# Reading substitutions in a minibinder for a winged helix-turn-helix protein

The target is a winged helix-turn-helix domain-containing protein from Nocardioides, and the sequence used may be just one domain of it. Its binding site spans helices and neighboring loops, mixing aromatic and charged side chains.

Target sequence: MIEVQDVRVDPSARRMWRGDREILLSRKEFDLVHALIVRAGSIVTREELMRDVWGVTFWTSSKTIDVHLGWVRRKLGDDTRQPRLITTIRGQGLRFELAEAVEAGSA

The starting design is a helical minibinder of 78 residues: SPFLSPGERAERRAQLRAQRLFAAEFSELLSLVQKREKTDPALAEVIQGYVHYIEDNAGPVEKMRKIIRALIRLLRAQ

On the target, the helical part of the site includes K28, E29, W54, K63, T64, V67, H68, W71 and R74, while a loop presents F58 and W59. All structures here are model-generated, and all binding effects are predictions from them, not measurements.

Each round makes substitutions in the parent, the best design so far, and is judged against it. Residues belong to the binder unless marked as the target's.

## Round 1

Q: What does L30A/Q34Y, in the first helix, do to predicted affinity?

A: It falls sharply, and the model cannot place the binder reliably. In the parent, L30 lies against target K63, T64 and V67, while Q34 only grazes the surface. Alanine may leave a hollow, or tyrosine may crowd the site. The parent stays.

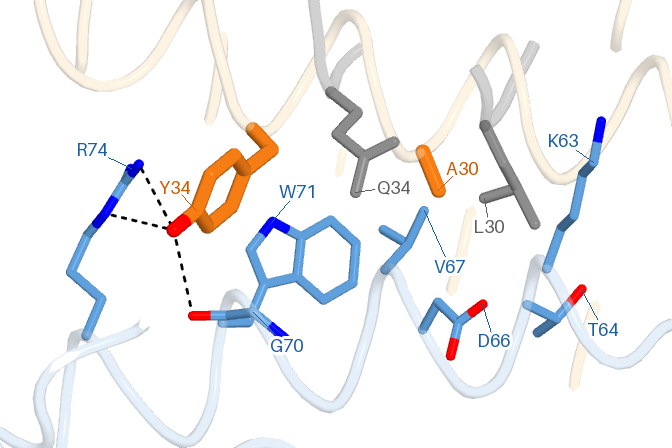
L30A/Q34Y near target K63, T64 and V67, with old side chains in gray, new ones in orange and target residues in blue. Dashes in these pictures mark polar contacts in a single prediction; a bond that most other predictions lack is treated as absent in the text.

## Round 2

Q: How does A23D/E37A/E55R fare?

A: It is a large predicted loss, with no dependable binding mode. The parent's E37 hydrogen-bonds to target W71 and forms a salt bridge with target R74, and E55 hydrogen-bonds to target W54 and H68. Both acids disappear, while a charge replaces A23 beside target W59. Any of these changes could be responsible.

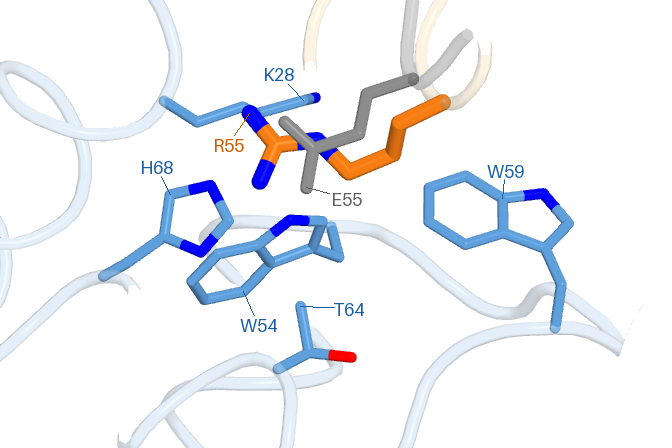
E55R laid onto the parent's pose, near target K28, W54 and H68.

## Round 3

Q: What follows from Q19H/H52F/D56Y?

A: The variant is far less likely to bind, by the model, which finds no convincing placement. In the parent, Q19 rests on target F58, H52 meets target S26, E29 and W71, and D56 skims target R27 and K28. With no new contacts to inspect, the substitutions cannot be told apart.

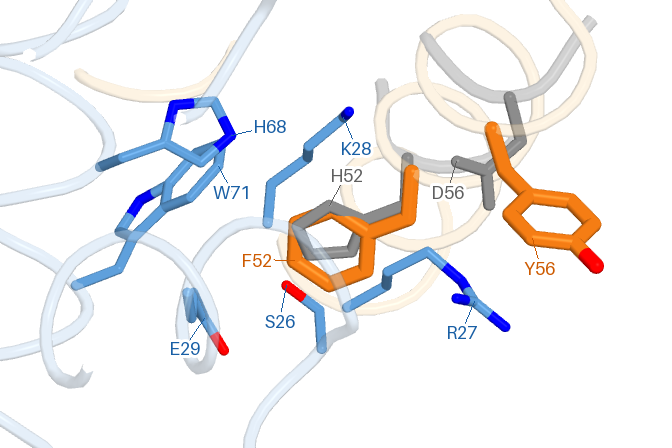
H52F/D56Y near target R27, K28, E29 and W71.

## Round 4

Q: Where does E37H/Q48Y/E55M take the design?

A: Predicted affinity decreases steeply, and the complex becomes uncertain. Both interface glutamates are replaced again, along with Q48, which hydrogen-bonds to target E29 and leans on target W71. Methionine approximates glutamate's length but is a poor hydrogen-bond acceptor, so lost polar pairing is a plausible cause.

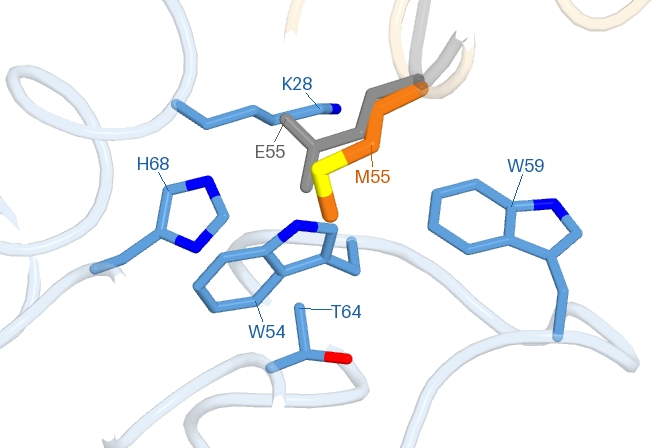
E55M laid onto the parent's pose, near target K28, W54 and H68.

## Round 5

Q: What is the effect of F26Y/E55F?

A: A large predicted loss results, again without a trustworthy pose. F26, which contacts target W59 in the parent, gains only a hydroxyl. E55F is more drastic, putting a nonpolar ring where a carboxylate bonded to target W54 and H68. That makes it the likelier culprit, though it is not tested alone.

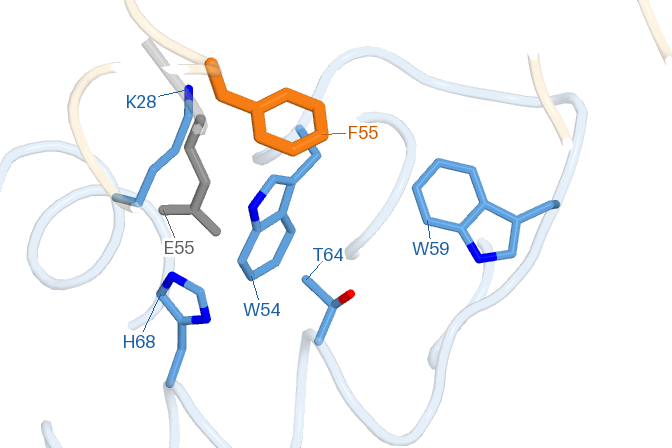
E55F near target K28, W54 and H68.

## Round 6

Q: How does V33Q/V51L/V61A, spread over three helices, compare with the parent?

A: Predicted affinity is about level. Q33 sits against target W71, which valine only brushed, and L51 keeps its contact with that ring. A61 gives up target F58. Elsewhere, S27 gains a hydrogen bond to target K63 and D56 settles against target R27. The changes may offset one another, and none is kept.

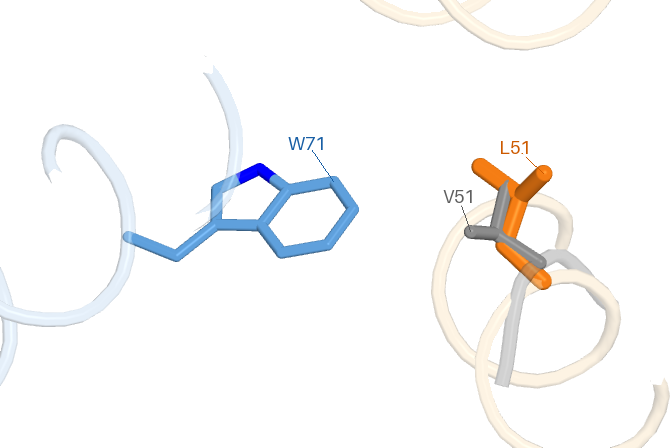
V51L beside target W71.

## Round 7

Q: What does the model make of Q19V/E37W?

A: Predicted affinity falls a long way. V19 still meets target F58. W37 lies against target G70 and R74, but the salt bridge to that arginine and the hydrogen bond to target W71 are gone. Contacts with the target's F58–W59 loop also thin out, although E55 gains a hydrogen bond to target T64. Bulk seems a poor exchange for the acid at 37.

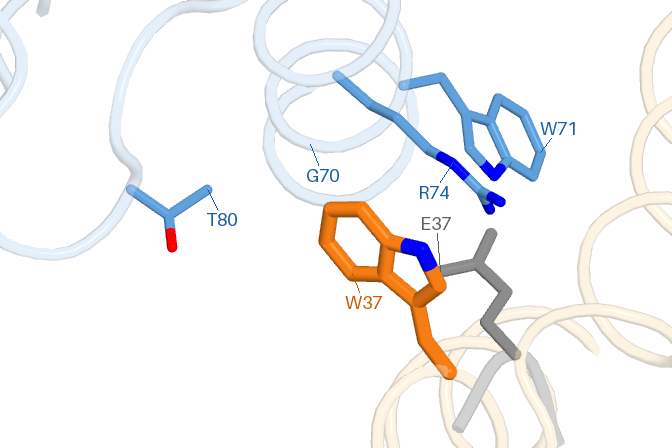
E37W near target G70, W71 and R74.

## Round 8

Q: Does Q19M/S27W change the prediction?

A: Predicted affinity hardly moves. M19 keeps the contact with target F58, and W27 rests against target K63, which serine scarcely reached. Q34 gains a hydrogen bond to that lysine and D56 meets target R27, while A58 leaves target W59. Position 27 appears to have room for a large ring, but the parent stays.

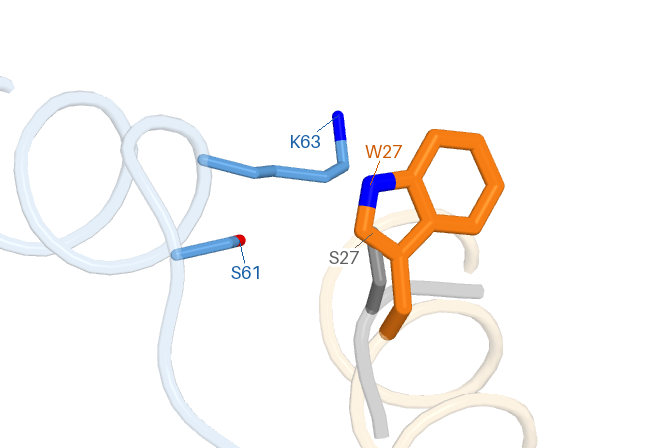
S27W near target S61 and K63.

## Round 9

Q: What happens with Q48I/H52R/E55A, all in the second helix?

A: By the model, binding is much less likely, and no reliable arrangement emerges. The side chains that hydrogen-bonded to target E29, W54 and H68 become nonpolar. Arginine at 52 could in principle pair with target E29, but it also brings positive charge near target R27 and K28.

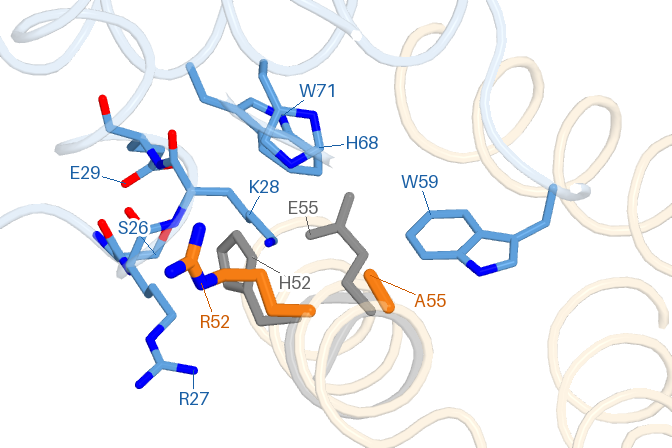
E55A and H52R laid onto the parent's pose, near target K28, E29, H68 and W71.

## Round 10

Q: How does F26L/D56Y affect predicted affinity?

A: It decreases greatly. L26 still contacts target W59, and Y56 lies against target R27, which aspartate only skimmed, so the contacts do not explain the result. Losing a negative charge near target R27 and K28 may matter, as may the smaller side chain at 26.

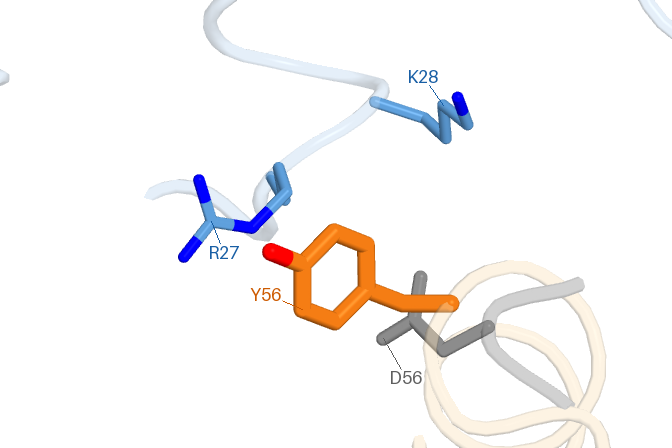
D56Y beside target R27 and K28.

## Round 11

Q: What comes of Q19D/Q48L/A58Y?

A: The outcome is a heavy predicted loss. D19 and Y58 keep their respective partners, target F58 and W59. L48 stays on target W71 but cannot hydrogen-bond to target E29. V51 and H52 also come away from target W71, and V61 from target F58, suggesting a poorer fit along the interface.

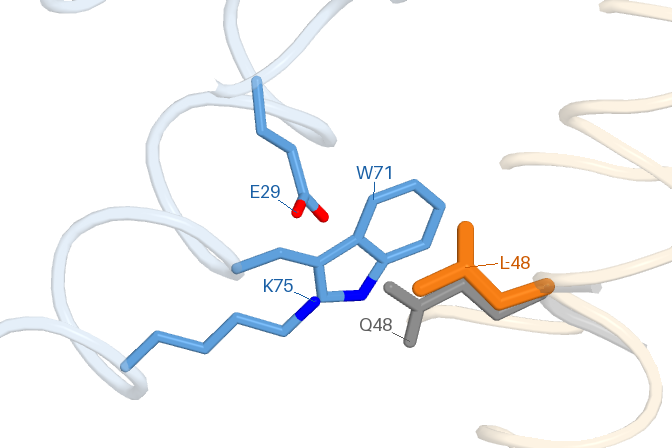
Q48L near target E29 and W71.

## Round 12

Q: What does A23M/H52F do?

A: Predicted affinity rises, and this variant becomes the parent. M23 reaches target V56 and F58, where alanine met target W59. F52 keeps histidine's partners, target S26, E29 and W71. Elsewhere R20 gains target F58, L30 target H68 and D56 target R27, while F22 and F26 leave the target's loop.

Methionine's flexible, nonpolar chain plausibly suits that loop, and phenylalanine may suit the tryptophan, but neither can take sole credit. H52F also appears in round 3, so that loss probably reflects the substitutions accompanying it.

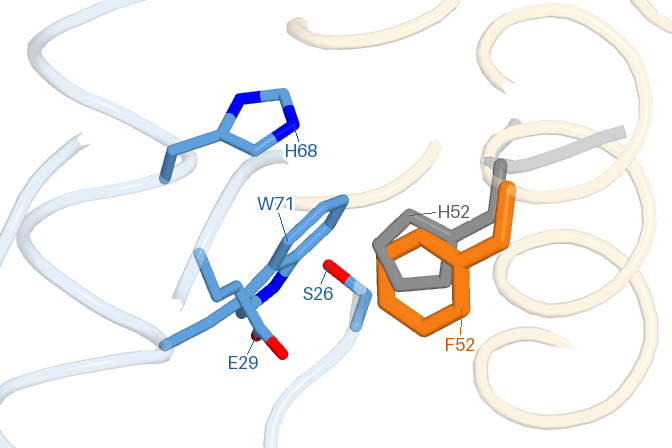
H52F near target S26, E29 and W71.

## Round 13

Q: How does Q19L/Q48G compare with the parent?

A: Predicted affinity falls markedly. L19 holds the contact with target F58, but G48 has no side chain to lay against target W71, and E55 loses its hydrogen bond to target W54. Glycine also tends to destabilize helices, which could loosen the binder's second helix.

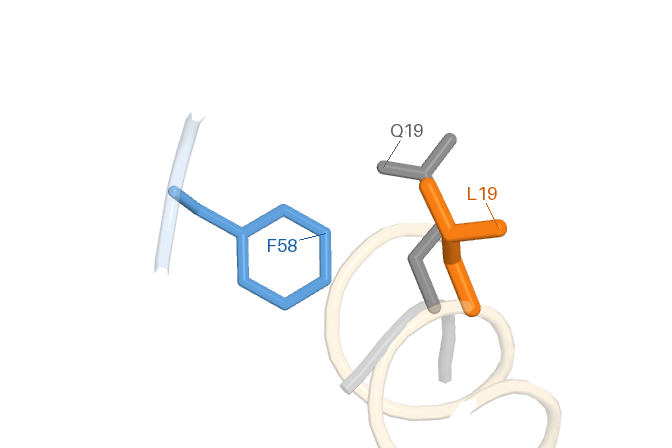
Q19L beside target F58.

## Round 14

Q: What is the result of Q19S/E37Q?

A: The model rates it far less likely to bind. S19 still touches target F58. Q37 preserves the hydrogen bond to target W71 but loses the salt bridge to target R74. Because glutamine nearly matches glutamate in shape, this points toward the charge at 37, although the smaller residue at 19 may contribute.

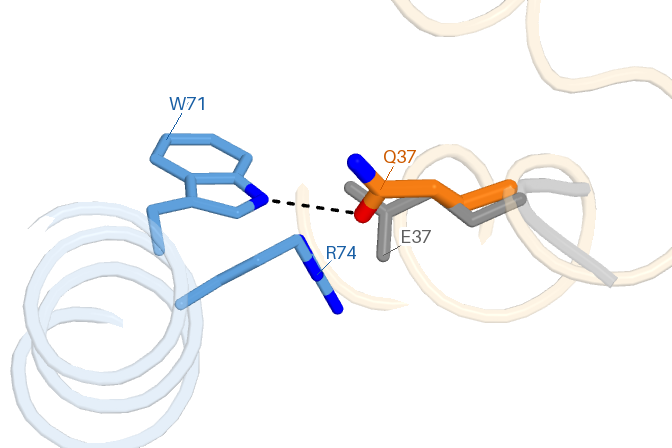
E37Q near target W71 and R74.

## Round 15

Q: How does R20E/E55K fare?

A: It brings a large predicted loss and leaves the binding mode unresolved. Both substitutions reverse a charge. In the parent, R20 lies against target F58, and E55 sits by target K28 while bonding to target W54 and H68. Lysine cannot accept those hydrogen bonds and may be repelled by target K28.

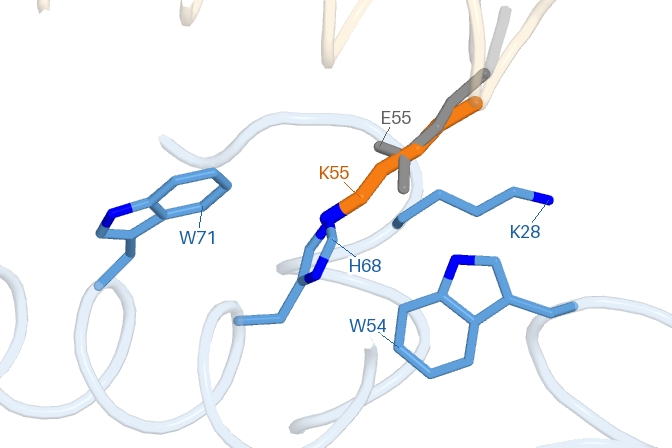
E55K laid onto the parent's pose, near target K28, W54 and H68.

## Round 16

Q: What follows from R20F/Q48L/D56E?

A: Predicted affinity decreases substantially. F20 only grazes target F58, where arginine made firm contact. L48 and E56 keep target W71 and R27 respectively, but M23 loses target V56 and F52 loses target E29. Keeping an acid at 56 is not enough to protect this combination.

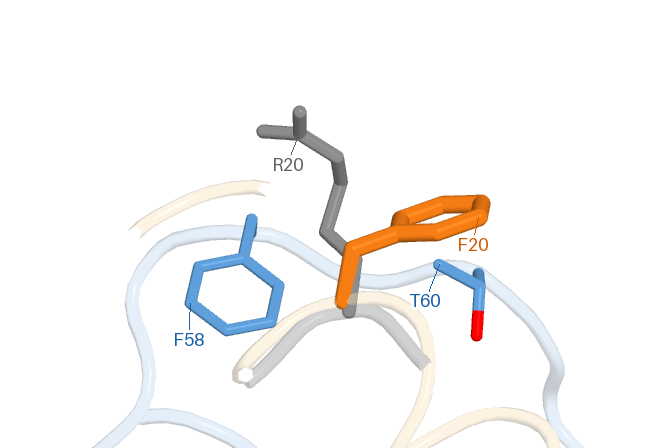
R20F near target F58 and T60.

## Round 17

Q: What is the effect of V33L/K63E?

A: There is no clear predicted gain or loss. L33 reaches farther onto target W71, while L30 loses target H68. The binder's position 63, in its third helix, has no lasting target contact with either charge. As in round 6, added contact at 33 comes without a net benefit, and the parent stays.

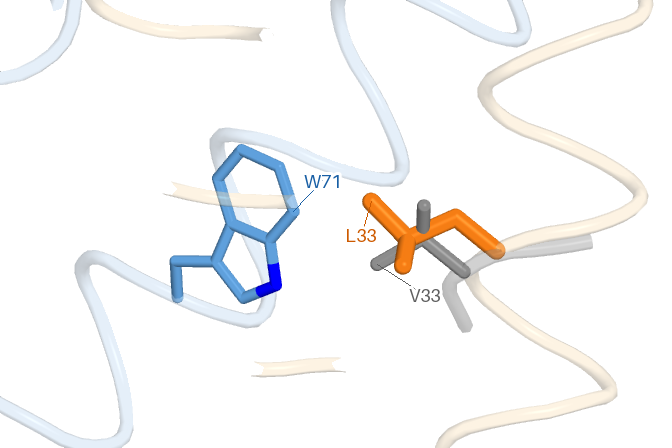
V33L beside target W71.

## Round 18

Q: What does the model make of S27A/E55D/P60Q?

A: Predicted affinity increases, and all three substitutions are carried forward. A27 sits against target K63, which serine only brushed. D55 keeps the hydrogen bonds to target W54 and H68 and the contact with target K28. M23 now also reaches target T64, while loop position 60 still makes no consistent contact.

Unlike the other replacements at 55, aspartate preserves the carboxylate, and its shorter reach may let the helices sit closer. Alanine's helix preference or a more flexible loop could also help.

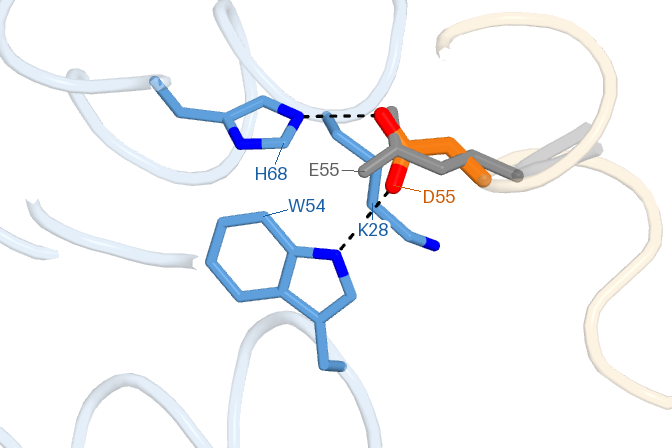
E55D near target K28, W54 and H68.

## Round 19

Q: Where does V51S/D56Q take the design?

A: Predicted affinity falls steeply, and the model cannot settle the binder on the target. Serine replaces a nonpolar side chain resting on target W71, and glutamine removes the negative charge beside target R27. Either could hurt, and the parent stays.

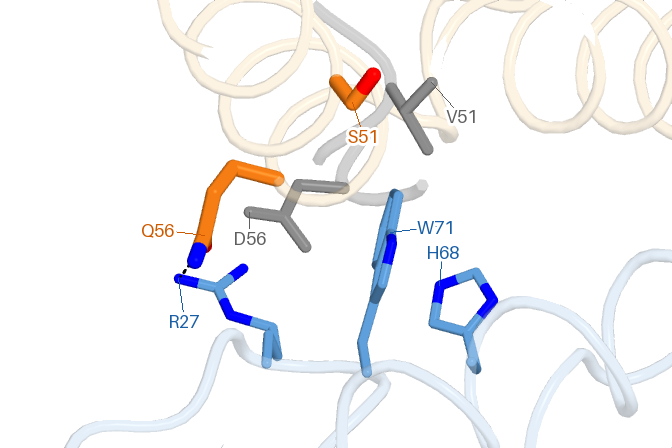
V51S/D56Q near target R27 and W71.

## What this target wants

The best design is the one from round 18, carrying A23M/S27A/H52F/E55D/P60Q. It is a large predicted gain over the start, with a confidently modelled interface.

Final sequence: SPFLSPGERAERRAQLRAQRLFMAEFAELLSLVQKREKTDPALAEVIQGYVFYIDDNAGQVEKMRKIIRALIRLLRAQ

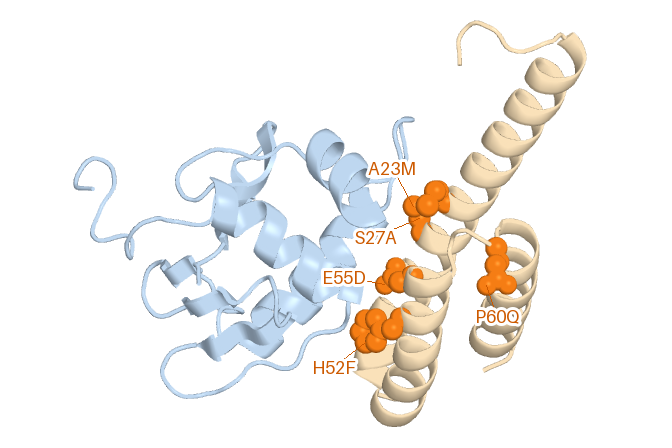
The whole final complex, with the target in pale blue, the binder in pale orange and side chains that differ from the start as orange spheres.

The predictions favor a nonpolar center flanked by well-placed acids, though every round combines substitutions, so preferences at single positions remain inferences. At 55 they favor a carboxylate, aspartate in the best design, bonding to target W54 and H68 beside target K28. They also favor glutamate at 37 for target W71 and R74, and aspartate at 56 beside target R27.

In the center, L30 covers target T64, V67, H68 and W71, while Q48, V51 and F52 gather around that tryptophan. Position 51 appears to accept valine or leucine, whereas every variant replacing Q48 is a large predicted loss. Along the first helix, the favored design sets Q19, R20 and M23 against target F58, F26 against target T64, and A27, S31 and Q34 against target K63. Positions 27 and 33 seem fairly tolerant.

The predictions argue against removing or reversing the acids, trimming L30, or making position 51 small and polar. They also give little reason to add bulk for contact alone, especially where it costs a salt bridge or hydrogen bond.